# Shaping a nanobody against the PX domain of phospholipase D1

How does a binder cover exposed aromatic and aliphatic side chains while accommodating the basic and polar groups around them? That is the chemical problem at this site on the PX domain of human phospholipase D1. All structures and binding effects here are computed, not measured, and may be mistaken.

Target sequence: IKAQVLEVERFTSTTRVPSINLYTIELTHGEFKWQVKRKFKHFQEFHRELLKYKAFIRIPIPTRRHTFRRQNVREEPREMPSLPRSSENMIREEQFLGRRKQLEDYLTKILKMPMYRNYHATTEFLDISQLS

Starting nanobody: QVQLVESGGGLVQPGGSLRLSCAASGRDANLFSSFDLAWFRQAPGQGLEAVATISADGDSTYYADSVKGRFTISRDNSKNTLYLQMNSLRAEDTAVYYCAARRASSDYISYWGQGTLVTVSS

Modelled complex:
């Protein structure tokens, strides 16, 4: 599955900050393409879910017998990618391309790791569940 | 669908004791006995730290070195409830404590509570 961040649309609330940036994500899997629209807040919530998951699967869970679960924990060698730290309000229009690429790179790294790609938060965030 | 709700947090003096509870509810709460369960904590400015786990299979337990001998994890499947008995509490035990559940047959679904605050202070 390949992800591209195609667009960002900025919406400004009336007299109050913050501005809301809405990102269009296109997913490709073989001949199938679909799109989801997500705010940066949704990326942040998704990232927190992945951090919780990472913490849980790294705990050794003792069993009465050897199980396959311990092998899954050992086969995750890569560090979790981080989200951009800049505030959404600080992003000017001329920086939108860079922001799109940062989020696209984040998703690309997540999707390369089967443990995160298959996690329910990922399938919900990218609307992948309809392919399984 | 499972909801986890922690309770029993509060303010306690060093050396004191506290018992945390985590009640499972929701459509799939009848599967509680099949969950591996854990307590995590997060101190201010720190990441999540695993505190203790208890397996679905035979109630095998694991403890972080920092709590061994002081904390006891247990579960009551008839009440869909997870417990953490915390004894000999220290200031460094101050944190928000979270319960978490994962189905033993699936590595891709987990449930988390909202947390309960434990403050150890004189």
């Amino acid at each position: 599955i390949k992800a591209q961040v195609l667009e960002v649309e900025r919406f400004t609330s009336t007299t109050r900050v913050p501005s809301i940036n809405l990102y269009t994500i296109e997913l490709t899997h073989g001949e199938f393409k679909w799109q989801v629209k997500r705010k940066f807040k949704h990326f942040q919530e998704f990232h927190r879910e992945l951090l919780k998951y990472k913490a849980f699967i790294r705990i050794p869970i003792p069993t009465r017998r050897h199980t396959f679960r311990r092998q899954n924990v050992r086969e995750e060698p890569r560090e979790m990618p981080s989200l951009p730290r800049s505030s959404e309000n600080m992003i000017r229009e001329e920086q939108f391309l860079g922001r799109r690429k940062q989020l696209e790179d984040y998703l690309t790294k997540i999707l390369k790791m089967p443990m995160y790609r298959n996690y329910h938060a990922t399938t919900e965030f990218l609307d992948i569940s309809q392919l399984s | 669908q499972v909801q986890l709700v922690e309770s029993g947090g509060g303010l306690v003096q060093p050396g004191g004791s506290l018992r945390l509870s985590c009640a499972a509810s929701g459509r799939d709460a009848n599967l509680f006995s099949s969950f591996d369960l854990a307590w995590f904590r997060q101190a201010p400015g720190q990441g999540l730290e695993a505190v203790a786990t208890i397996s679905a299979d035979g109630d095998s337990t694991y403890y972080a070195d920092s709590v061994k001998g002081r904390f006891t994890i247990s579960r009551d499947n008839s009440k869909n409830t997870l417990y953490l008995q915390m004894n000999s509490l220290r200031a460094e035990d101050t944190a928000v404590y979270y319960c978490a559940a994962r189905r033993a047959s699936s590595d891709y679904i987990s449930y988390w509570g909202q947390g309960t605050l434990v403050t150890v202070s004189s």

Numbering is sequential along each chain, with no antibody scheme. Initially, the binder's framework residues Phe40, Leu48 and Trp112 together cover target Lys52, Ala55, Phe56 and Ile59. Its CDR2 loop meets target Pro62, and CDR3 runs alongside target Asn118 to His120. Each design makes swaps in the running best, at first the starting nanobody.

## CDR3 and the neighboring loops

Problem: How does p.Asp36Arg in CDR1, with p.Ala101Met and p.Tyr108Trp in CDR3, look for binding?

Solution: Poor; predicted binding deteriorates sharply, and the starting design stays. Binder Asp36 originally forms a salt bridge with target Arg69, while binder Tyr108 rests against target Asn118 and Tyr119. Arginine could turn that attraction into repulsion, but the variant has no reliable modelled arrangement, and no single swap can be blamed.

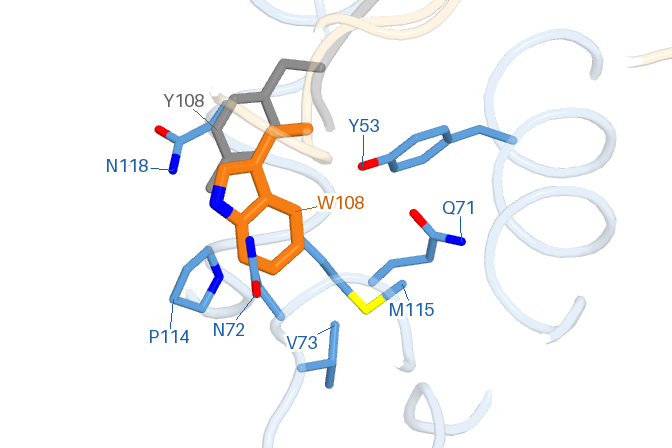
The p.Tyr108Trp swap, with the old side chain gray, the new one orange, and target residues including Tyr53, Met115 and Asn118 blue. These views use one predicted model apiece and draw its polar contacts as dashes; the text counts only contacts that most of the models share.

Problem: Do p.Tyr108Phe and p.Ser110Asn in CDR3 make a better or a worse binder?

Solution: A far worse binder, by prediction, so neither is kept. Both swaps remove a hydroxyl, and binder Ser110 starts out hydrogen-bonded to target Tyr119. Disturbing that bond may matter, though the new complex is too uncertain to tell.

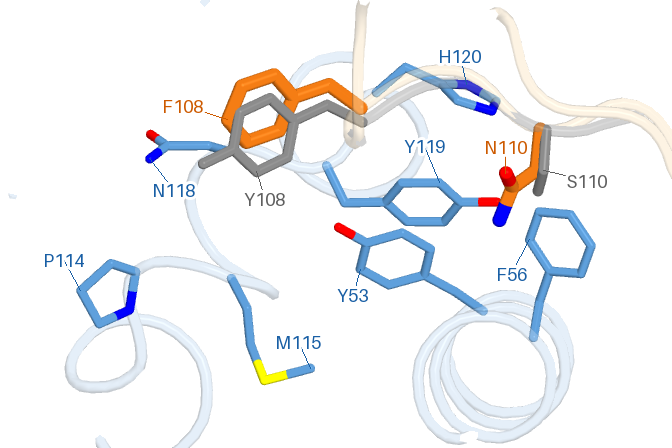
The p.Tyr108Phe and p.Ser110Asn swaps beside target Phe56, Asn118, Tyr119 and His120.

Problem: Is the variant with p.Asp36Ile in CDR1 and p.Asp57Ser in CDR2 going to bind worse?

Solution: No, it is predicted to bind slightly better and becomes the running best. Binder Ile36 gives up the salt bridge but still touches target Ile61, a suitably nonpolar partner. Binder position 57 loses its marginal contact with target Thr63 and Arg64, and the backbone of binder Asp107 loses a hydrogen bond to target Tyr53. The small gain cannot be assigned to either swap.

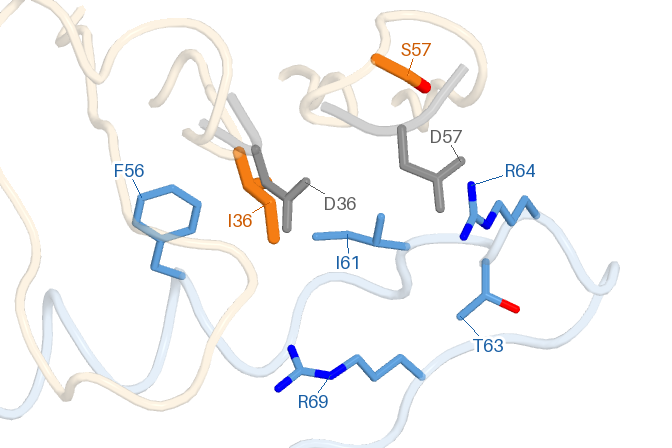
The p.Asp36Ile and p.Asp57Ser swaps with target Ile61, Thr63, Arg64 and Arg69.

Problem: Does p.Asp59Gly in CDR2, with p.Ile109Gly and p.Ser110Asp in CDR3, enhance affinity over the running best?

Solution: No, predicted affinity is greatly diminished, and the design is dropped. In the running best, binder Ile109 leans on target His120 and binder Ser110 bonds to target Tyr119. Glycine may loosen the loop, and aspartate may be costly to bury, but no dependable structure supports either idea.

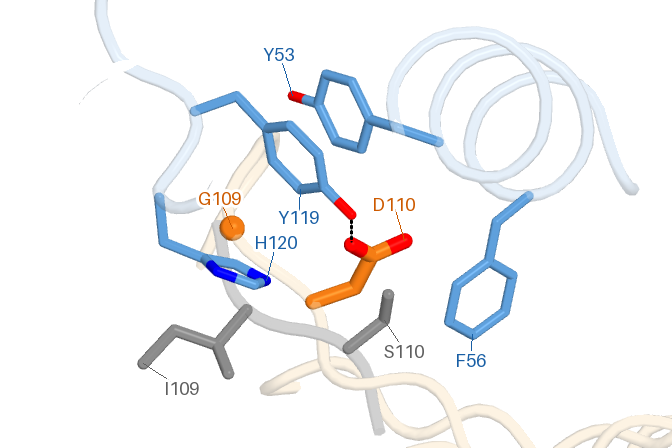
The p.Ser110Asp and p.Ile109Gly swaps near target Tyr53, Phe56, Tyr119 and His120.

Problem: Good or bad for binding: p.Thr61Leu in CDR2, with p.Ala101Lys and p.Ile109Tyr in CDR3?

Solution: Very bad in the prediction, so the running best stands. Binder Thr61 and Ala101 only graze target Pro62 and Phe56, respectively, beforehand. All three replacements are larger and might crowd the binder or its interface, although their placement is uncertain.

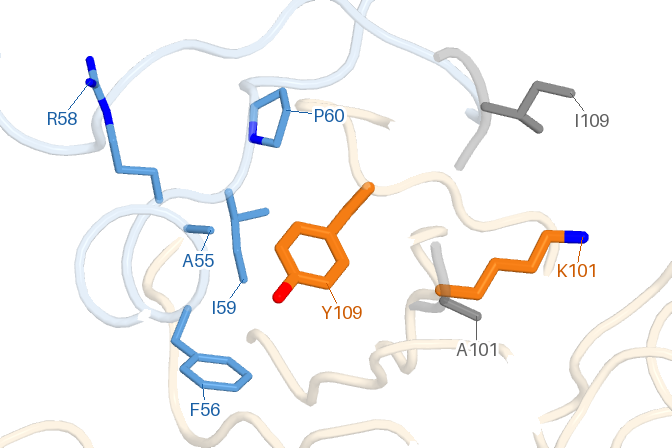
The p.Ile109Tyr and p.Ala101Lys swaps near target Phe56, Arg58 and Ile59, with the old binder overlaid on the new pose.

## The surface around target Ile61 and Gln71

Problem: How do p.Ile36Thr in CDR1 and p.Ser105Lys in CDR3 look for binding?

Solution: Poor; computed binding deteriorates, and Ile36 stays. The smaller, more polar binder Thr36 merely brushes target Phe56 and Ile61, while binder position 105 has no stable partner before or after. Lost nonpolar contact may outweigh gains elsewhere, including those between CDR2 and target Pro62.

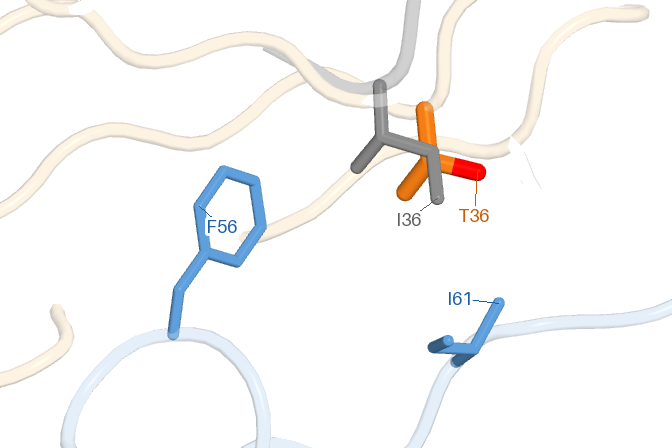
The p.Ile36Thr swap beside target Phe56 and Ile61.

Problem: Would you judge the binder better or worse with p.Leu31Lys in CDR1 and p.Ser106Arg in CDR3?

Solution: Neither; it is predicted to stay comparable, and the swaps are not adopted. Binder Ser106 has only a glancing contact with target Gln71 to lose, and neither new basic side chain engages the target steadily.

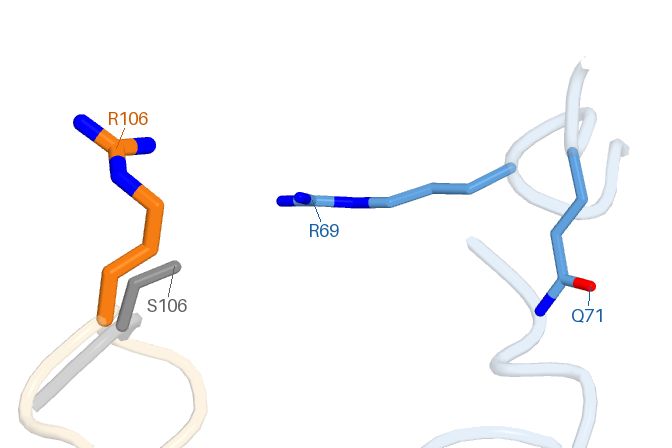
The p.Ser106Arg swap with target Arg69 and Gln71.

## Target Phe56 and its surroundings

Problem: Is the CDR3 variant with p.Arg102Ala and p.Ser110Val going to bind worse?

Solution: Yes, modelled binding is worse, and the design is set aside. Binder Ala102 still touches target Phe56 but lacks arginine's contact with target Ile57 and hydrogen bond to target Gln71. Binder Val110 trades serine's hydrogen bond for contact with target Tyr53 and Phe56. The nanobody also shifts, taking its Ala38 and Ala50 off target Phe56 and Ile59, which may contribute to the loss.

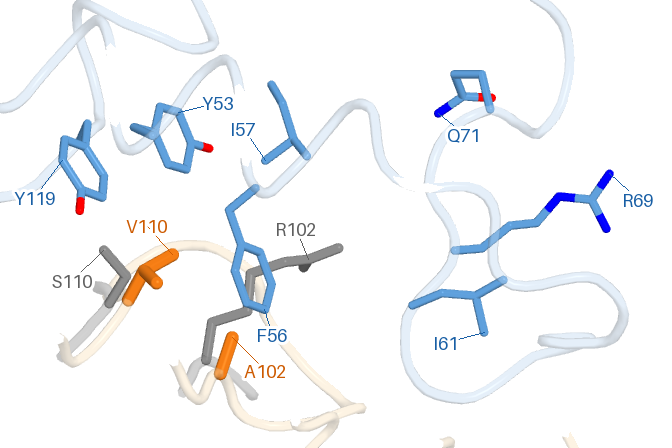
The p.Ser110Val and p.Arg102Ala swaps among target Tyr53, Phe56, Ile57, Gln71 and Tyr119.

Problem: Does p.Ser55Trp in CDR2, with p.Ala104Asp and p.Ser105Tyr in CDR3, enhance affinity?

Solution: No, expected affinity is comparable, and the running best holds. Binder Trp55 reaches target Ile59, Pro62 and Phe68, and binder Tyr105 meets target Ile61 and Gln71. Binder Asp104 finds no lasting partner, and binder Ile36 loses target Ile61. The added aromatic contacts bring no clear benefit, perhaps because they partly replace an existing one.

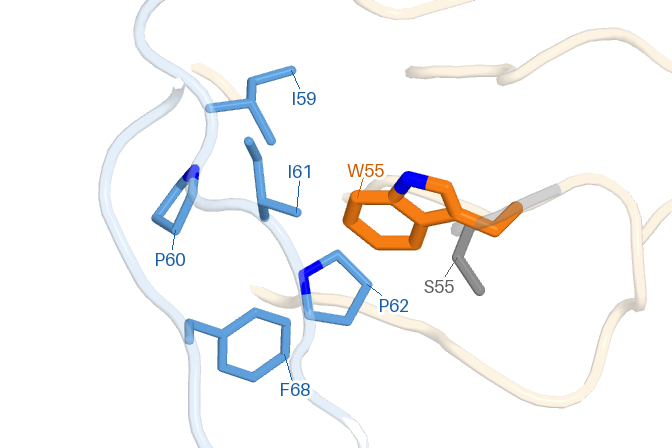
The p.Ser55Trp swap beside target Ile59, Pro62 and Phe68.

Problem: Good or bad for binding: p.Arg102Gly with p.Ser110Val in CDR3?

Solution: Good; predicted binding improves, and this becomes the running best. Binder Val110 nestles against the rings of target Tyr53 and Phe56, a suitable setting for a nonpolar side chain, while its backbone bonds to target Tyr119. Binder Gly102 scarcely reaches target Phe56, and binder Ala38 and Trp112 lose contact with that ring. Only a methyl group at position 102 separates this design from the alanine version, so glycine's flexibility may help the loop settle.

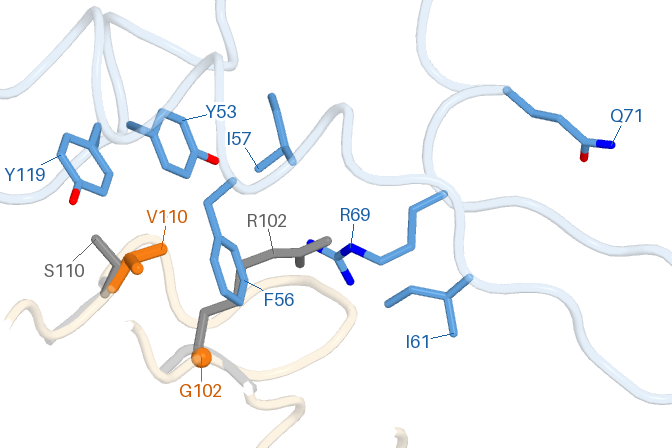
The p.Ser110Val and p.Arg102Gly swaps among target Tyr53, Phe56, Gln71 and Tyr119.

Problem: How do p.Gly102Arg, p.Ile109Leu and p.Val110Ser in CDR3 look for binding?

Solution: Poor; predicted binding falls steeply, and none is kept. Binder Ser110 bonds to target Tyr119 but lacks valine's contact with target Tyr53. Binder Arg102 regains target Phe56 and Ile57 while approaching the like charge of target Arg70. Binder Leu109 keeps target His120, but binder Tyr108 loses target Tyr119. Poorer contact with the target's tyrosines is one possible cause.

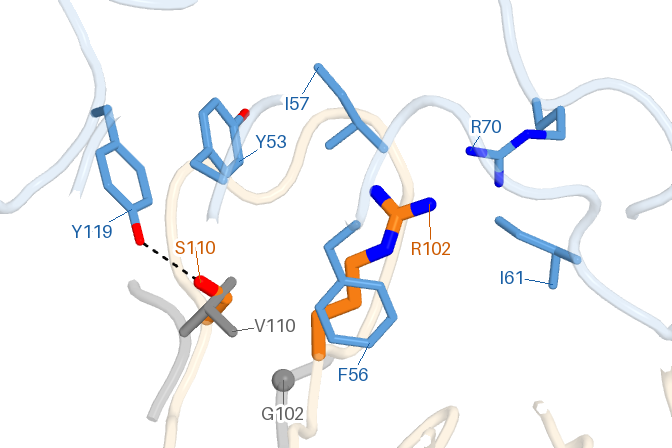
The p.Val110Ser and p.Gly102Arg swaps with target Tyr53, Phe56, Arg70 and Tyr119.

## CDR2 and CDR3 at the edges of the site

Problem: Do p.Gly58Asp in CDR2 and p.Gly102Arg in CDR3 turn this into a better or a worse binder?

Solution: Neither; computed binding stays comparable, and the running best is unchanged. Binder Asp58 forms a salt bridge with target Arg64, where glycine has no steady contact. Binder Arg102 lies against target Phe56, Arg69 and Gln71, and repulsion from target Arg69 might offset the new attraction.

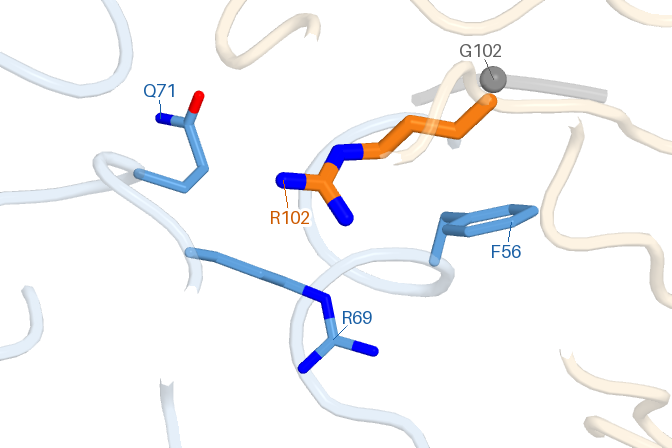
The p.Gly102Arg swap beside target Phe56, Arg69 and Gln71.

Problem: Is the variant combining p.Gly58Asp and p.Gly102Arg with p.Asp107Ile in CDR3 going to bind worse?

Solution: No, it is predicted to bind better, and all three swaps carry forward. Only Ile107 distinguishes it from the previous design, so that swap earns the credit in this setting. Binder Asp107 has no steady partner, whereas Ile107 rests on target Ile57 and Asn72 and bonds through its backbone to target Tyr53, plausibly anchoring the loop. Binder Arg102 now hydrogen-bonds to target Gln71, and binder Asp58 engages both the charge and the backbone of target Arg64.

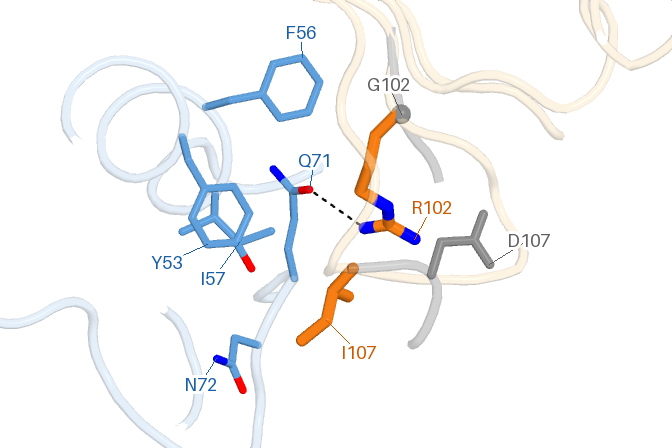
The p.Asp107Ile and p.Gly102Arg swaps near target Tyr53, Ile57, Gln71 and Asn72, with the old binder overlaid on the new pose.

Problem: Does p.Ser34Arg in CDR1, with p.Ala56Pro and p.Asp58Gly in CDR2, enhance affinity over the running best?

Solution: No, predicted affinity is diminished, and the swaps are discarded. Binder Gly58 loses aspartate's hold on target Arg64, and binder Ser60 loses its hydrogen bonds to the backbone of target Thr63 and Arg64. Binder positions 34 and 56 make no stable contact either way. This points toward the loss of Asp58, although proline could also reshape the loop.

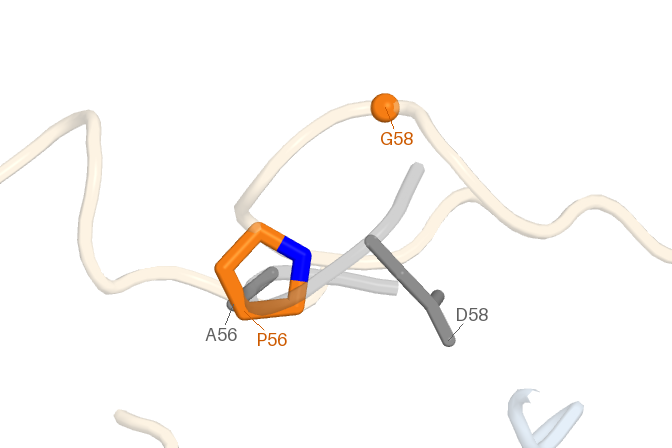
The p.Asp58Gly and p.Ala56Pro swaps, with the old binder overlaid on the new pose and no target residue near enough to draw.

## The whole interface

The overall best design carries p.Asp36Ile, p.Asp57Ser, p.Gly58Asp, p.Asp107Ile and p.Ser110Val. It is predicted to bind far better than the start, with a confidently modelled interface.

Final nanobody: QVQLVESGGGLVQPGGSLRLSCAASGRDANLFSSFILAWFRQAPGQGLEAVATISASDDSTYYADSVKGRFTISRDNSKNTLYLQMNSLRAEDTAVYYCAARRASSIYIVYWGQGTLVTVSS

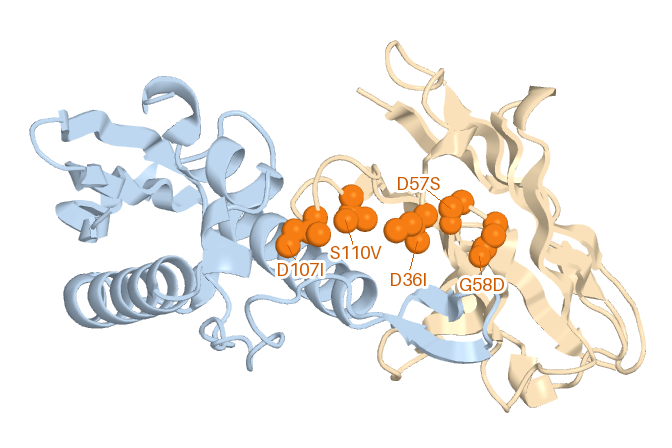
The final complex, with the target pale blue, the binder pale orange, and side chains that differ from the start as orange spheres.

The predictions favor nonpolar cover for target Tyr53, Phe56, Ile57 and Ile61, supplied by branched side chains at binder positions 36, 107 and 110, alongside framework Phe40 and Trp112. At the edges they favor matched polar partners: binder Asp58 and Ser60 for target Arg64, and the backbone of binder Tyr108 and Val110 for target Tyr119 and His120. Binder position 102 depends on context, with glycine and arginine each appearing in improved designs, and alanine faring worse than glycine.

The predictions give no clear reward for extra positive charge outside the contact surface or for added aromatic contact alone. They also argue against disturbing binder Tyr108 and Ile109: every design that changes either fares far worse, though always with other swaps present.